Antibody Fv design against Alpha-Rep4

Target, Alpha-Rep4 from Methanothrix: MKIGWSETVLAMSLGLIGDPRAVDPLIEALNDENEWVRLNAAKALGEINDPRTIKPLVEAMDDNNVDVREAVREALEKLGAD

Starting Fv, with the heavy chain (HC) and light chain (LC) each numbered sequentially: VH: QVQLQHSGGGLEQPGGSLRISCAASGFTFSKGAMSWVRQAPGKGLQWVSTIRKDGSETHYADSVRGRFTVSRDTSKNMVYLQMNSLRVEDTALYYCVKSIGDYLFWGQGTLVTVSS VL: DIQMTQSPATLSVSPGETVTLSCRASQSVSNKVAWYRHKAGQAPMILVSGASYLDSGAPARFSGSGYGTEFTLTITSLQSEDFAVYYCLQNSGGRLTFGQGTKVEVK

This is the structural model for those sequences.
């Protein structure tokens, strides 16, 4: 079930400040048809220190869009840095 | 998609040396953590070594410190384990592991046998 | 220097039973514990990460809980593929520590 655009933007904002309430909606956003939604979801997930984010981000590494793949790689590097 | 391809392995005598290697594909972390984990016959999983960053940070289990050296070639996305002064108790299936927190991606393992 | 201690070492149970496996850390690891199922001849399979988050590839009969030093894995309605060895794991700065394993075997 897809979340709406407004909910997606809110989840991205919460994620960028590291709020774990954003995890589930951001994971869903990684499958959005819009590449900008997927890219920003990946960036936001990288700011949340929550193990639920790891597998969905790894699966997103094969995204068809090069900018999304780069955002996913950067997010995973942030999560793996500790 | 994330794949860890092993090479090397084989039979050695106690006191001998062997090098095993692992090629990673499906991710491009130049500074990500790569680990070696082994399982001796009839035993549990045992962490052996980890290399982090560009190769500047290495960690070893006490049982292998001073005998094993982990290294990497980040341009080829390769990790190596140089095993010197081998002992019979080093006989094990050696897994190459990519770790992100408590989530591990496992290779299929390569067998190292140390026997007279 | 974190030790992970699993109990029991072996469980002898029948298919369809519910079992609970325990893992204790020697110092707090927050929720940063994963559970793996390891069948001979295969790489370990992740079941649970972050103490309680079921992996998307893991059967729904698995669940985990815990925080700090005490962690559990529960398997409801145990299936034939669940007879295996189970490991808890934590990662501290690249030093991976596995519990010694719990072997679940058929009674």
């Amino acid at each position: 079930m897809k979340i709406g655009w407004s909910e997606t933007v809110l989840a991205m904002s919460l994620g960028l400040i590291g709020d774990p309430r954003a995890v589930d909606p951001l994971i869903e956003a990684l499958n959005d048809e819009n590449e900008w939604v997927r890219l920003n979801a990946a960036k936001a997930l990288g700011e949340i220190n929550d193990p639920r984010t790891i597998k969905p981000l790894v699966e997103a590494m094969d995204d068809n869009n090069v900018d999304v793949r780069e955002a996913v790689r950067e997010a995973l590097e942030k999560l793996g840095a500790d | 998609q994330v794949q860890l391809q092993h090479s090397g392995g084989g039979l050695e005598q106690p006191g001998g040396s062997l090098r095993i290697s692992c090629a990673a594909s499906g991710f491009t972390f130049s500074k990500g953590a790569m680990s070696w984990v082994r399982q001796a016959p009839g035993k549990g999983l045992q962490w052996v070594s980890t290399i982090r960053k560009d190769g500047s940070e290495t960690h070893y289990a006490d049982s292998v410190r001073g005998r094993f050296t982990v290294s990497r070639d980040t341009s080829k996305n390769m990790v190596y384990l140089q095993m010197n002064s081998l002992r019979v108790e080093d006989t094990a299936l050696y897994y190459c592991v990519k770790s992100i927190g408590d989530y591990l991606f496992w290779g299929q393992g390569t067998l190292v046998t140390v026997s007279s | 220097d974190i030790q992970m201690t699993q109990s029991p070492a072996t469980l002898s149970v029948s298919p369809g039973e519910t079992v609970t496996l325990s893992c204790r850390a020697s110092q707090s690891v927050s929720n940063k514990v994963a559970w793996y199922r390891h069948k001979a001849g295969q790489a370990p399979m992740i079941l649970v990460s972050g103490a309680s988050y079921l992996d998307s590839g893991a059967p729904a009969r698995f669940s985990g809980s815990g925080y700090g030093t005490e962690f559990t894995l529960t398997i409801t309605s145990l299936q034939s593929e669940d007879f295996a060895v189970y490991y808890c794991l934590q990662n501290s700065g690249g030093r991976l520590t596995f519990g010694q394993g719990t072997k679940v075997e058929v009674k």

All structures here, and all gains, losses and ties in binding, are computed estimates rather than measurements.

1. HC T28F/Y103W with LC G50M enlarges side chains in CDR-H1, H3 and L2. The starting design has no reliable placement on the target, so the old residues have no known partners. Per the model, the mutations probably lower affinity. The variant's placement is also uncertain, leaving no contacts to explain the loss.

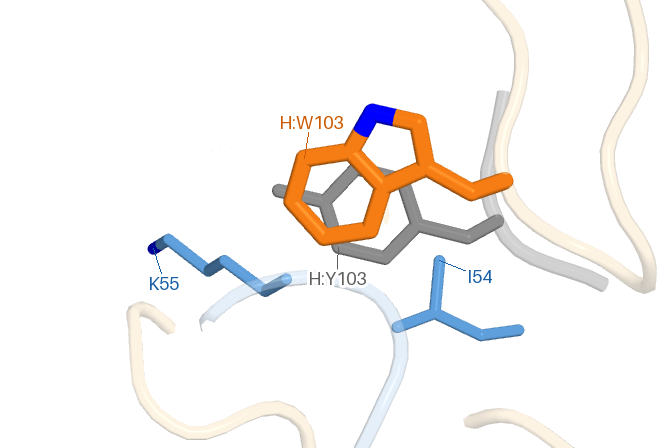
HC Y103W near target I54 and K55, with the old side chain gray, the new one orange and target residues blue. The close-ups each come from a single predicted structure, whose polar contacts are dashed; the text counts only contacts that most of the models share.

2. HC D102E with LC S56Y lengthens a CDR-H3 acid and adds a ring to CDR-L2, neither position having an established contact. The binding prediction is a loss. No dependable pose emerges, and the starting design stays.

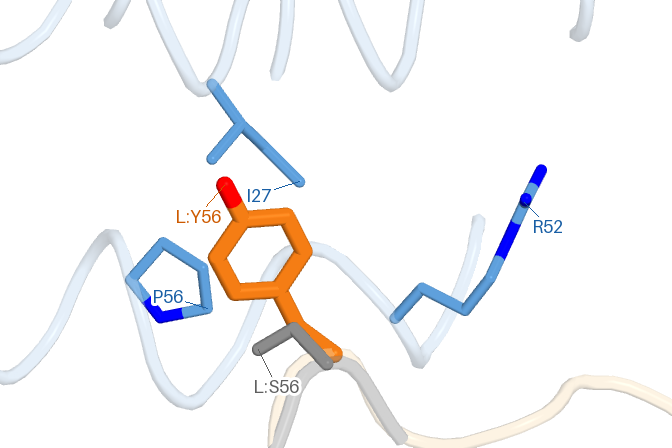
LC S56Y near target I27, R52 and P56, with the old binder laid onto the new pose.

3. HC F27V/Y103F with LC G50S shrinks a CDR-H1 residue, removes a CDR-H3 hydroxyl and replaces the CDR-L2 glycine, all without known partners. Binding is expected to decrease relative to the start. The pose remains unresolved, so the cause is unclear.

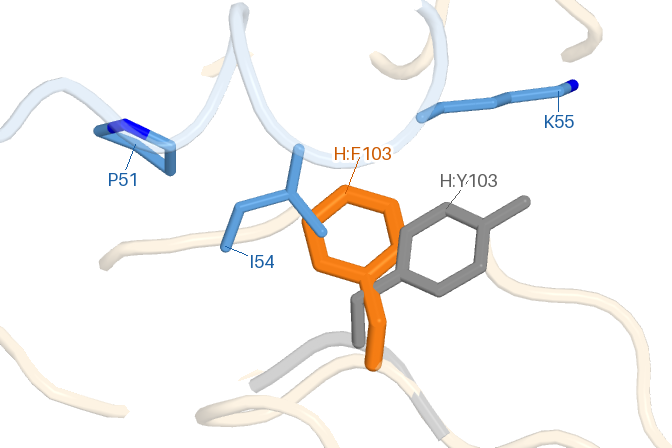
HC Y103F near target P51, I54 and K55.

4. HC K31R with LC R95L swaps one base for another in CDR-H1 and removes a charge from CDR-L3. Neither old residue has a defined contact. Carrying these mutations, the modelled complex appears about as stable as the start. The Fv still finds no settled position, and the pair is set aside.

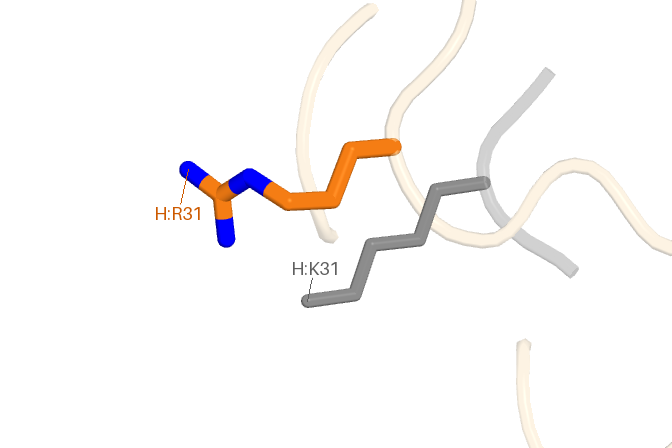
HC K31R, with no target residue close enough to draw.

5. HC Y103R with LC G50L/Y53R replaces two tyrosines with arginines and a glycine with leucine, again at positions with no known partners. Per the model, affinity probably falls, and the pose stays uncertain. Every variant changing HC Y103 and LC G50 together has lost, but their effects cannot be separated.

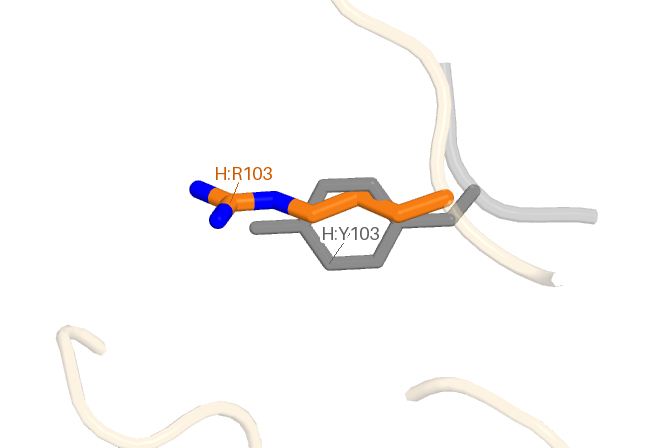
HC Y103R, with the old binder laid onto the new pose and no target residue close enough to draw.

6. HC K31R/G101L with LC Y53W revisits CDR-H1 and adds hydrophobic bulk to CDR-H3 and L2, where the old residues have no assigned contacts. The predicted result is a gain, and this becomes the best design so far. A defined pose appears: HC L101 rests against target N49, D50, P51 and I54, LC W53 lies against target R52, and HC R31 grazes target E77 and A81. Leucine plausibly supplies an anchor that glycine cannot, although this variant does not isolate it.

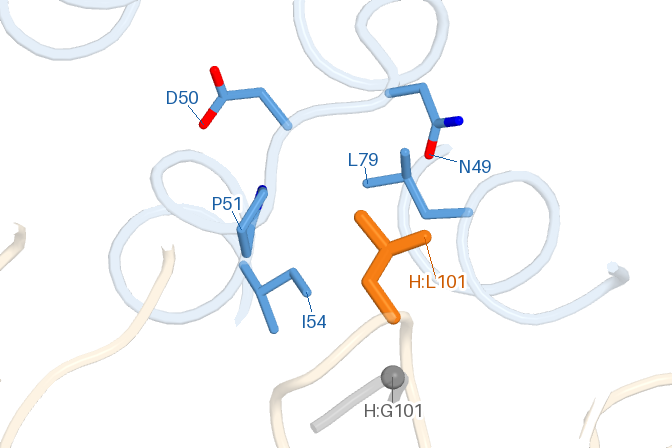
HC G101L among target N49, D50, P51, I54 and L79.

7. HC L101V shortens the CDR-H3 side chain that contacts target N49, D50, P51 and I54. Binding is expected to decrease relative to the best design so far. The defined pose disappears with this mutation alone. Valine is hydrophobic too, so leucine's extra reach or its branching farther from the backbone probably matters. Leucine stays.

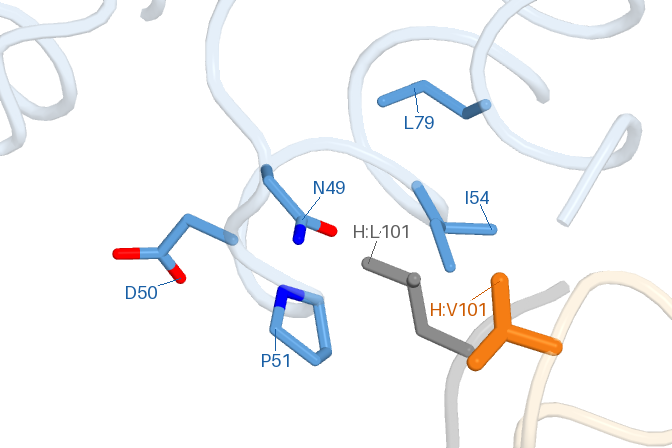
HC L101V among target N49, D50, P51, I54 and L79.

8. HC G26R/D102F replaces a CDR-H1 glycine that brushes target M61 and a CDR-H3 aspartate resting on target P51. The modelled complex appears as stable as the best design so far, and the pair is not kept. HC R26 lies against target M61 and forms a salt bridge with target D62, while HC F102 has no persistent partner. LC W53 loses target R52, and LC S56 loses its hydrogen bond to target K55. Gains at one end of the site may cancel losses at the other.

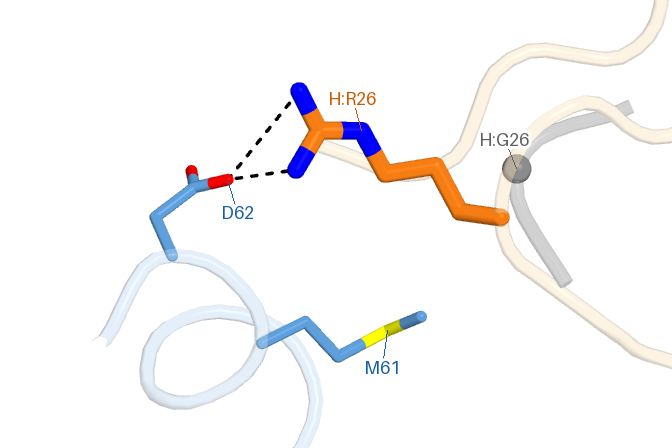
HC G26R near target M61 and D62.

9. HC G26R with LC D55E changes the same glycine beside target M61 and lengthens the CDR-L2 acid that forms a salt bridge with target K55. Per the model, affinity probably does not change. HC R26 again engages target M61 and D62, now also hydrogen bonding to the methionine's backbone. However, LC E55 only skims target P51 and K55, HC L101 loses target I54, and the LC S56 hydrogen bond goes. This looks like another even trade, and neither mutation is retained.

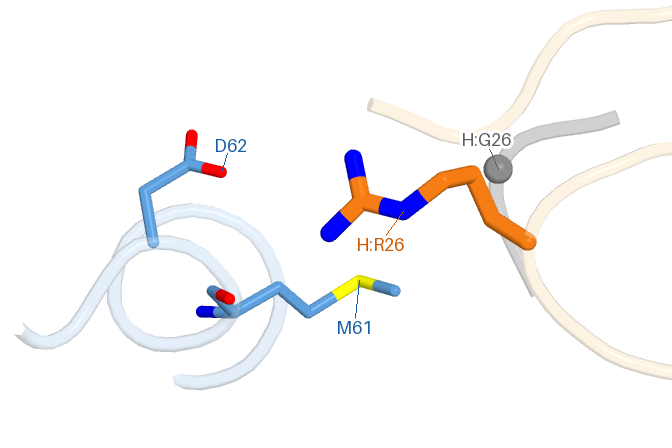
HC G26R beside target M61 and D62.

10. HC A33Y with LC S49N/G50L enlarges three small residues. HC A33, in CDR-H1, shares a backbone hydrogen bond with target G80. Framework residue LC S49 sits against target P51, which LC G50 touches lightly. The binding prediction is a large loss. The variant has no reliable pose and is dropped. These positions probably lie too close to the target for extra bulk, though no single mutation can be blamed.

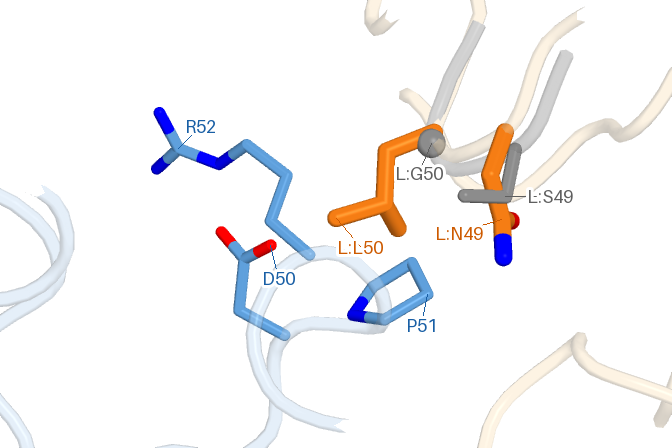
LC S49N/G50L near target D50, P51 and R52, with the variant laid onto the earlier design's pose.

11. HC F27L with LC D55E replaces the CDR-H1 ring lying on target M61 and R73, and the aspartate paired with target K55. Binding is expected to increase, and both mutations carry forward. HC L27 keeps the old partners and adds target L76 and E77. Nearby, HC Q1 hydrogen bonds to target D62, HC V2 meets target M61, and the HC T28 backbone bonds to target E77. LC E55 gives up the salt bridge, HC F105 loses target I54, and LC S56 loses target K55. Leucine probably seats CDR-H1 better against the helices, outweighing those losses.

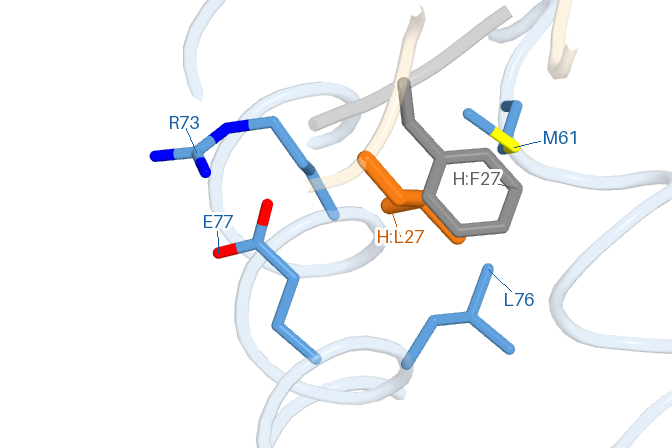
HC F27L among target M61, R73, L76 and E77.

12. LC R95L removes a CDR-L3 charge that has no steady contact with the target. The modelled complex appears more stable than the best design so far, so the mutation is kept. LC L95 makes no lasting contact either, but the HC K53 backbone gains a hydrogen bond to target D82. The effect is presumably indirect and dependent on context, since the mutation brought no gain alongside HC K31R in variant 4.

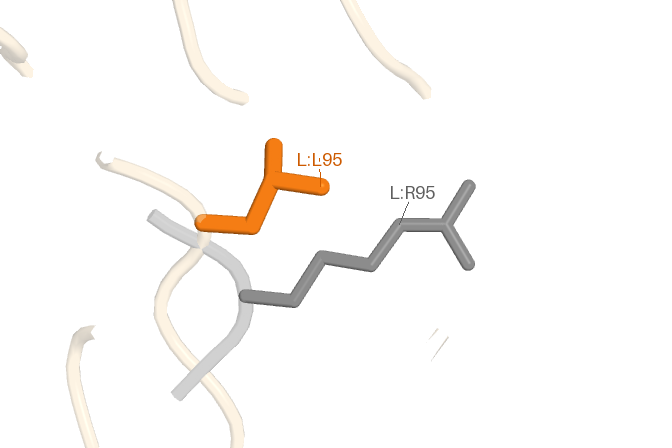
LC R95L, with no target residue close enough to draw.

13. HC R31H replaces the CDR-H1 arginine that grazes target G80, A81 and D82. Per the model, it probably lowers affinity. Histidine keeps faint contact with target A81 and D82 only. Arginine's length and positive charge may better suit the target's acidic C-terminal end, and it stays.

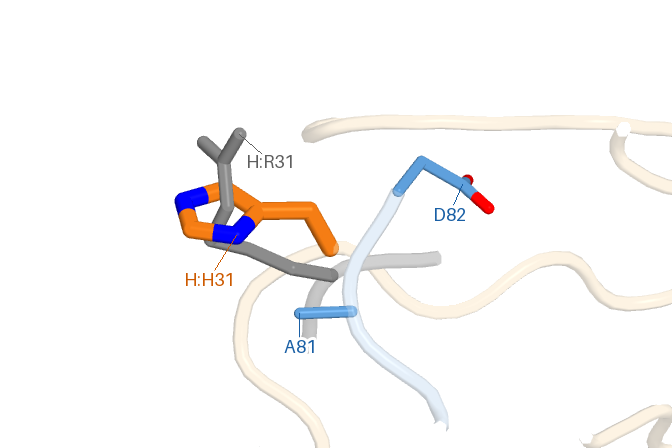
HC R31H near target A81 and D82.

14. HC S30G with LC E55Q trims a CDR-H1 serine with no stable partner and neutralizes the glutamate that brushes target K55. The binding prediction is no change, and neither is adopted. HC G30 has no partner, LC Q55 skims target P51, R52 and K55, and HC K53 loses its bond to target D82. The glutamate was making no salt bridge, which may be why its charge seems dispensable.

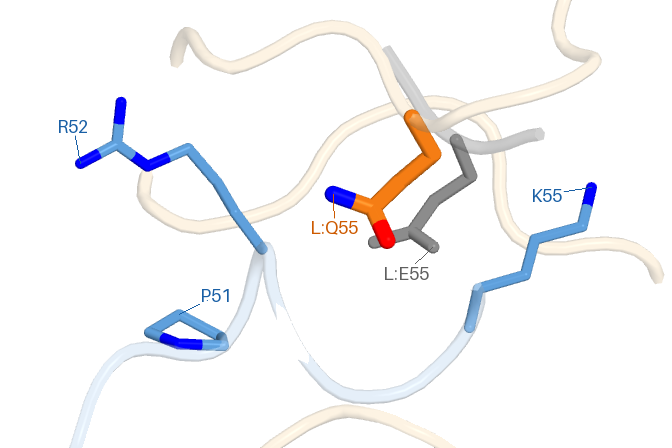
LC E55Q near target P51, R52 and K55, with the old binder laid onto the new pose.

15. HC L27H/R31S changes the leucine set against target M61, R73, L76 and E77, and the arginine near target G80 to D82. Binding is expected to decrease, so the best design so far stands. The pose shifts. HC H27 keeps target M61 and hydrogen bonds to target D62, HC F29 meets target M61 and L76, and HC S30 and S31 bond to target E77. Meanwhile HC V2, T28 and K53 lose their holds on target M61, E77 and D82, respectively. The new polar contacts apparently cannot repay the loss of the original fit.

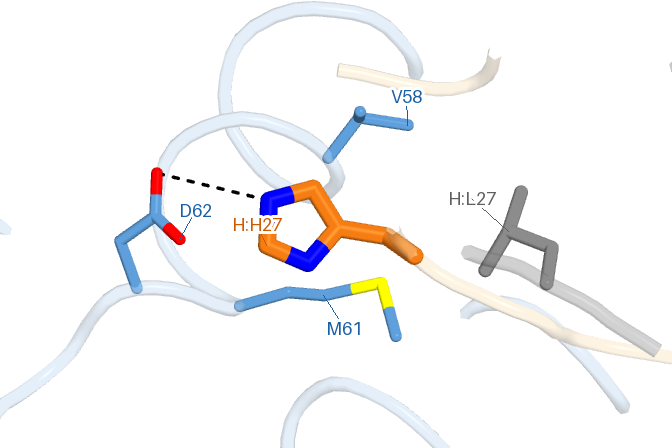
HC L27H near target V58, M61 and D62, with the old binder laid onto the new pose.

16. LC S49K/L54M replaces the framework serine, now only lightly touching target P51, and a CDR-L2 leucine with no steady contact. The modelled complex appears far less stable, and the pair is discarded. LC K49 presses against target P51 and R52, while LC M54 stays unengaged. HC F105 regains target I54, but HC L27, K53 and Y103 lose target E77, D82 and V58, respectively. As in variant 10, crowding at LC 49 is a plausible cause, perhaps worsened here by a positive charge beside target R52.

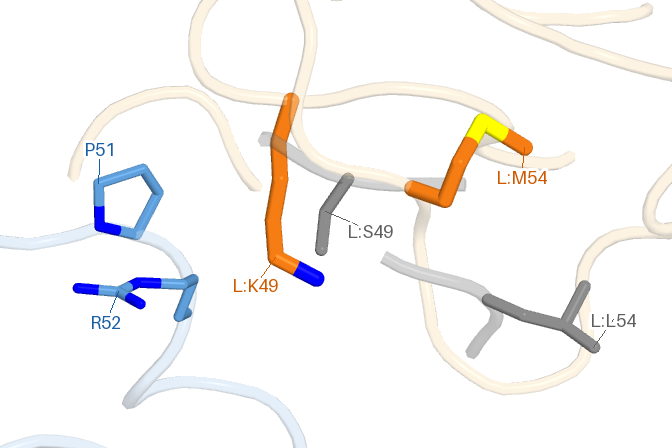
LC S49K/L54M near target P51 and R52.

17. HC T28S with LC E55D removes a methyl from the CDR-H1 residue whose backbone bonds to target E77, and shortens the glutamate grazing target K55. Per the model, affinity probably rises, and both carry forward. HC S28 keeps the backbone bond, and LC D55 restores the salt bridge. HC R31 gains a backbone hydrogen bond with target D82 and LC W53 gains target D50, though HC Y103 loses target V58. Aspartate seems to position its charge better than glutamate, but the serine may share the credit.

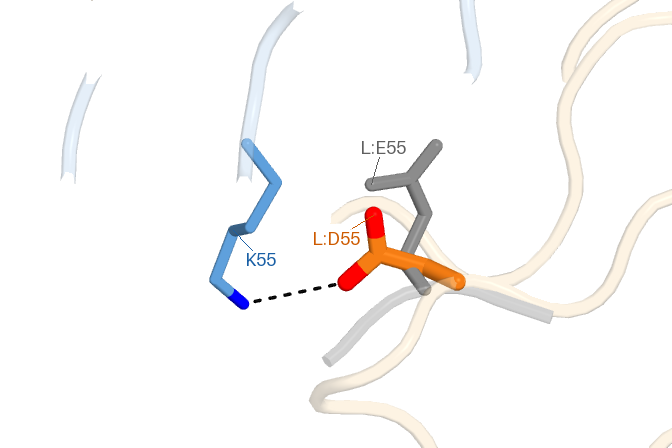
LC E55D beside target K55, with the old binder laid onto the new pose.

18. HC D102L with LC W53T replaces the CDR-H3 aspartate on target P51 and the CDR-L2 tryptophan covering target D50, P51 and R52. The predicted result is a gain, and both are kept. HC L102 has no steady contact, and LC T53 retains only target R52. Elsewhere, the HC A33 backbone bonds to target D82, HC K98 settles against target G80, and HC L101 regains target I54. Removing a bulky ring, or an acid near target D50, may let the heavy chain seat more closely.

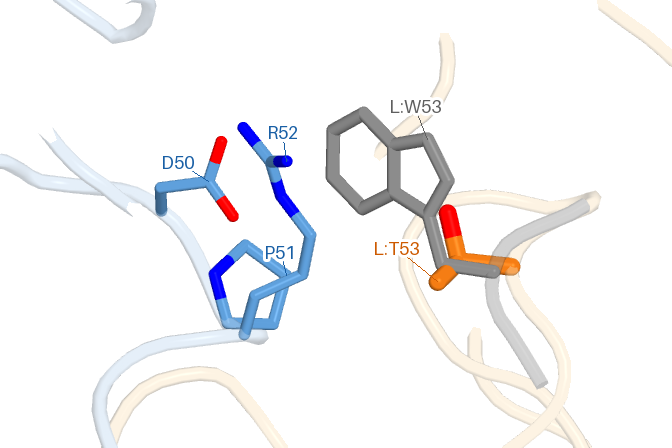
LC W53T near target D50, P51 and R52.

Variant 18 is the best overall, with a confidently modelled interface and far better predicted binding than the start. It carries HC F27L/T28S/K31R/G101L/D102L and LC Y53T/R95L: VH: QVQLQHSGGGLEQPGGSLRISCAASGLSFSRGAMSWVRQAPGKGLQWVSTIRKDGSETHYADSVRGRFTVSRDTSKNMVYLQMNSLRVEDTALYYCVKSILLYLFWGQGTLVTVSS VL: DIQMTQSPATLSVSPGETVTLSCRASQSVSNKVAWYRHKAGQAPMILVSGASTLDSGAPARFSGSGYGTEFTLTITSLQSEDFAVYYCLQNSGGLLTFGQGTKVEVK

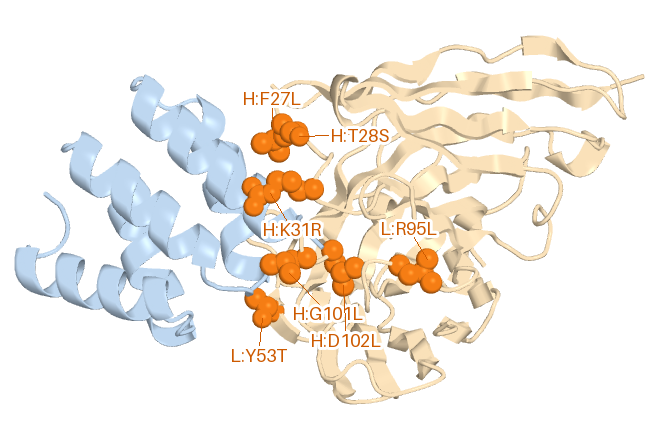
The final complex, with the target pale blue, the binder pale orange and side chains that differ from the start as orange spheres.

The predictions favor hydrophobic anchors in two heavy-chain loops. The clearest is leucine at HC 101, against target N49 to P51 and I54, where valine falls short. Around it, HC I100 covers target I54, L79 and G80, HC Y103 meets target I54 and K55, and HC F105 meets target V58. The other is leucine at HC 27, against target M61, R73, L76 and E77, supported by HC V2.

At the edges, the predictions favor complementary charges and backbone hydrogen bonds. HC R31 pairs with target E74, HC R52 with target D82, and LC D55 with target K55. The HC S28 backbone bonds to target E77, the backbones of HC R31, A33 and K53 bond to target D82, and HC K98 bonds to the backbone of target G80. Leucines at HC 102 and LC 95 belong to the favored design without steady contacts of their own.

Near target P51 and R52, the predictions favor small residues: LC S49, G50 and T53. They argue against histidine at HC 31 and, on the evidence of combined mutations only, against enlarging LC 49, LC 50 or HC 33. Reaching for target D62 with arginine at HC 26 brings extra contacts but no predicted gain in either pairing tried.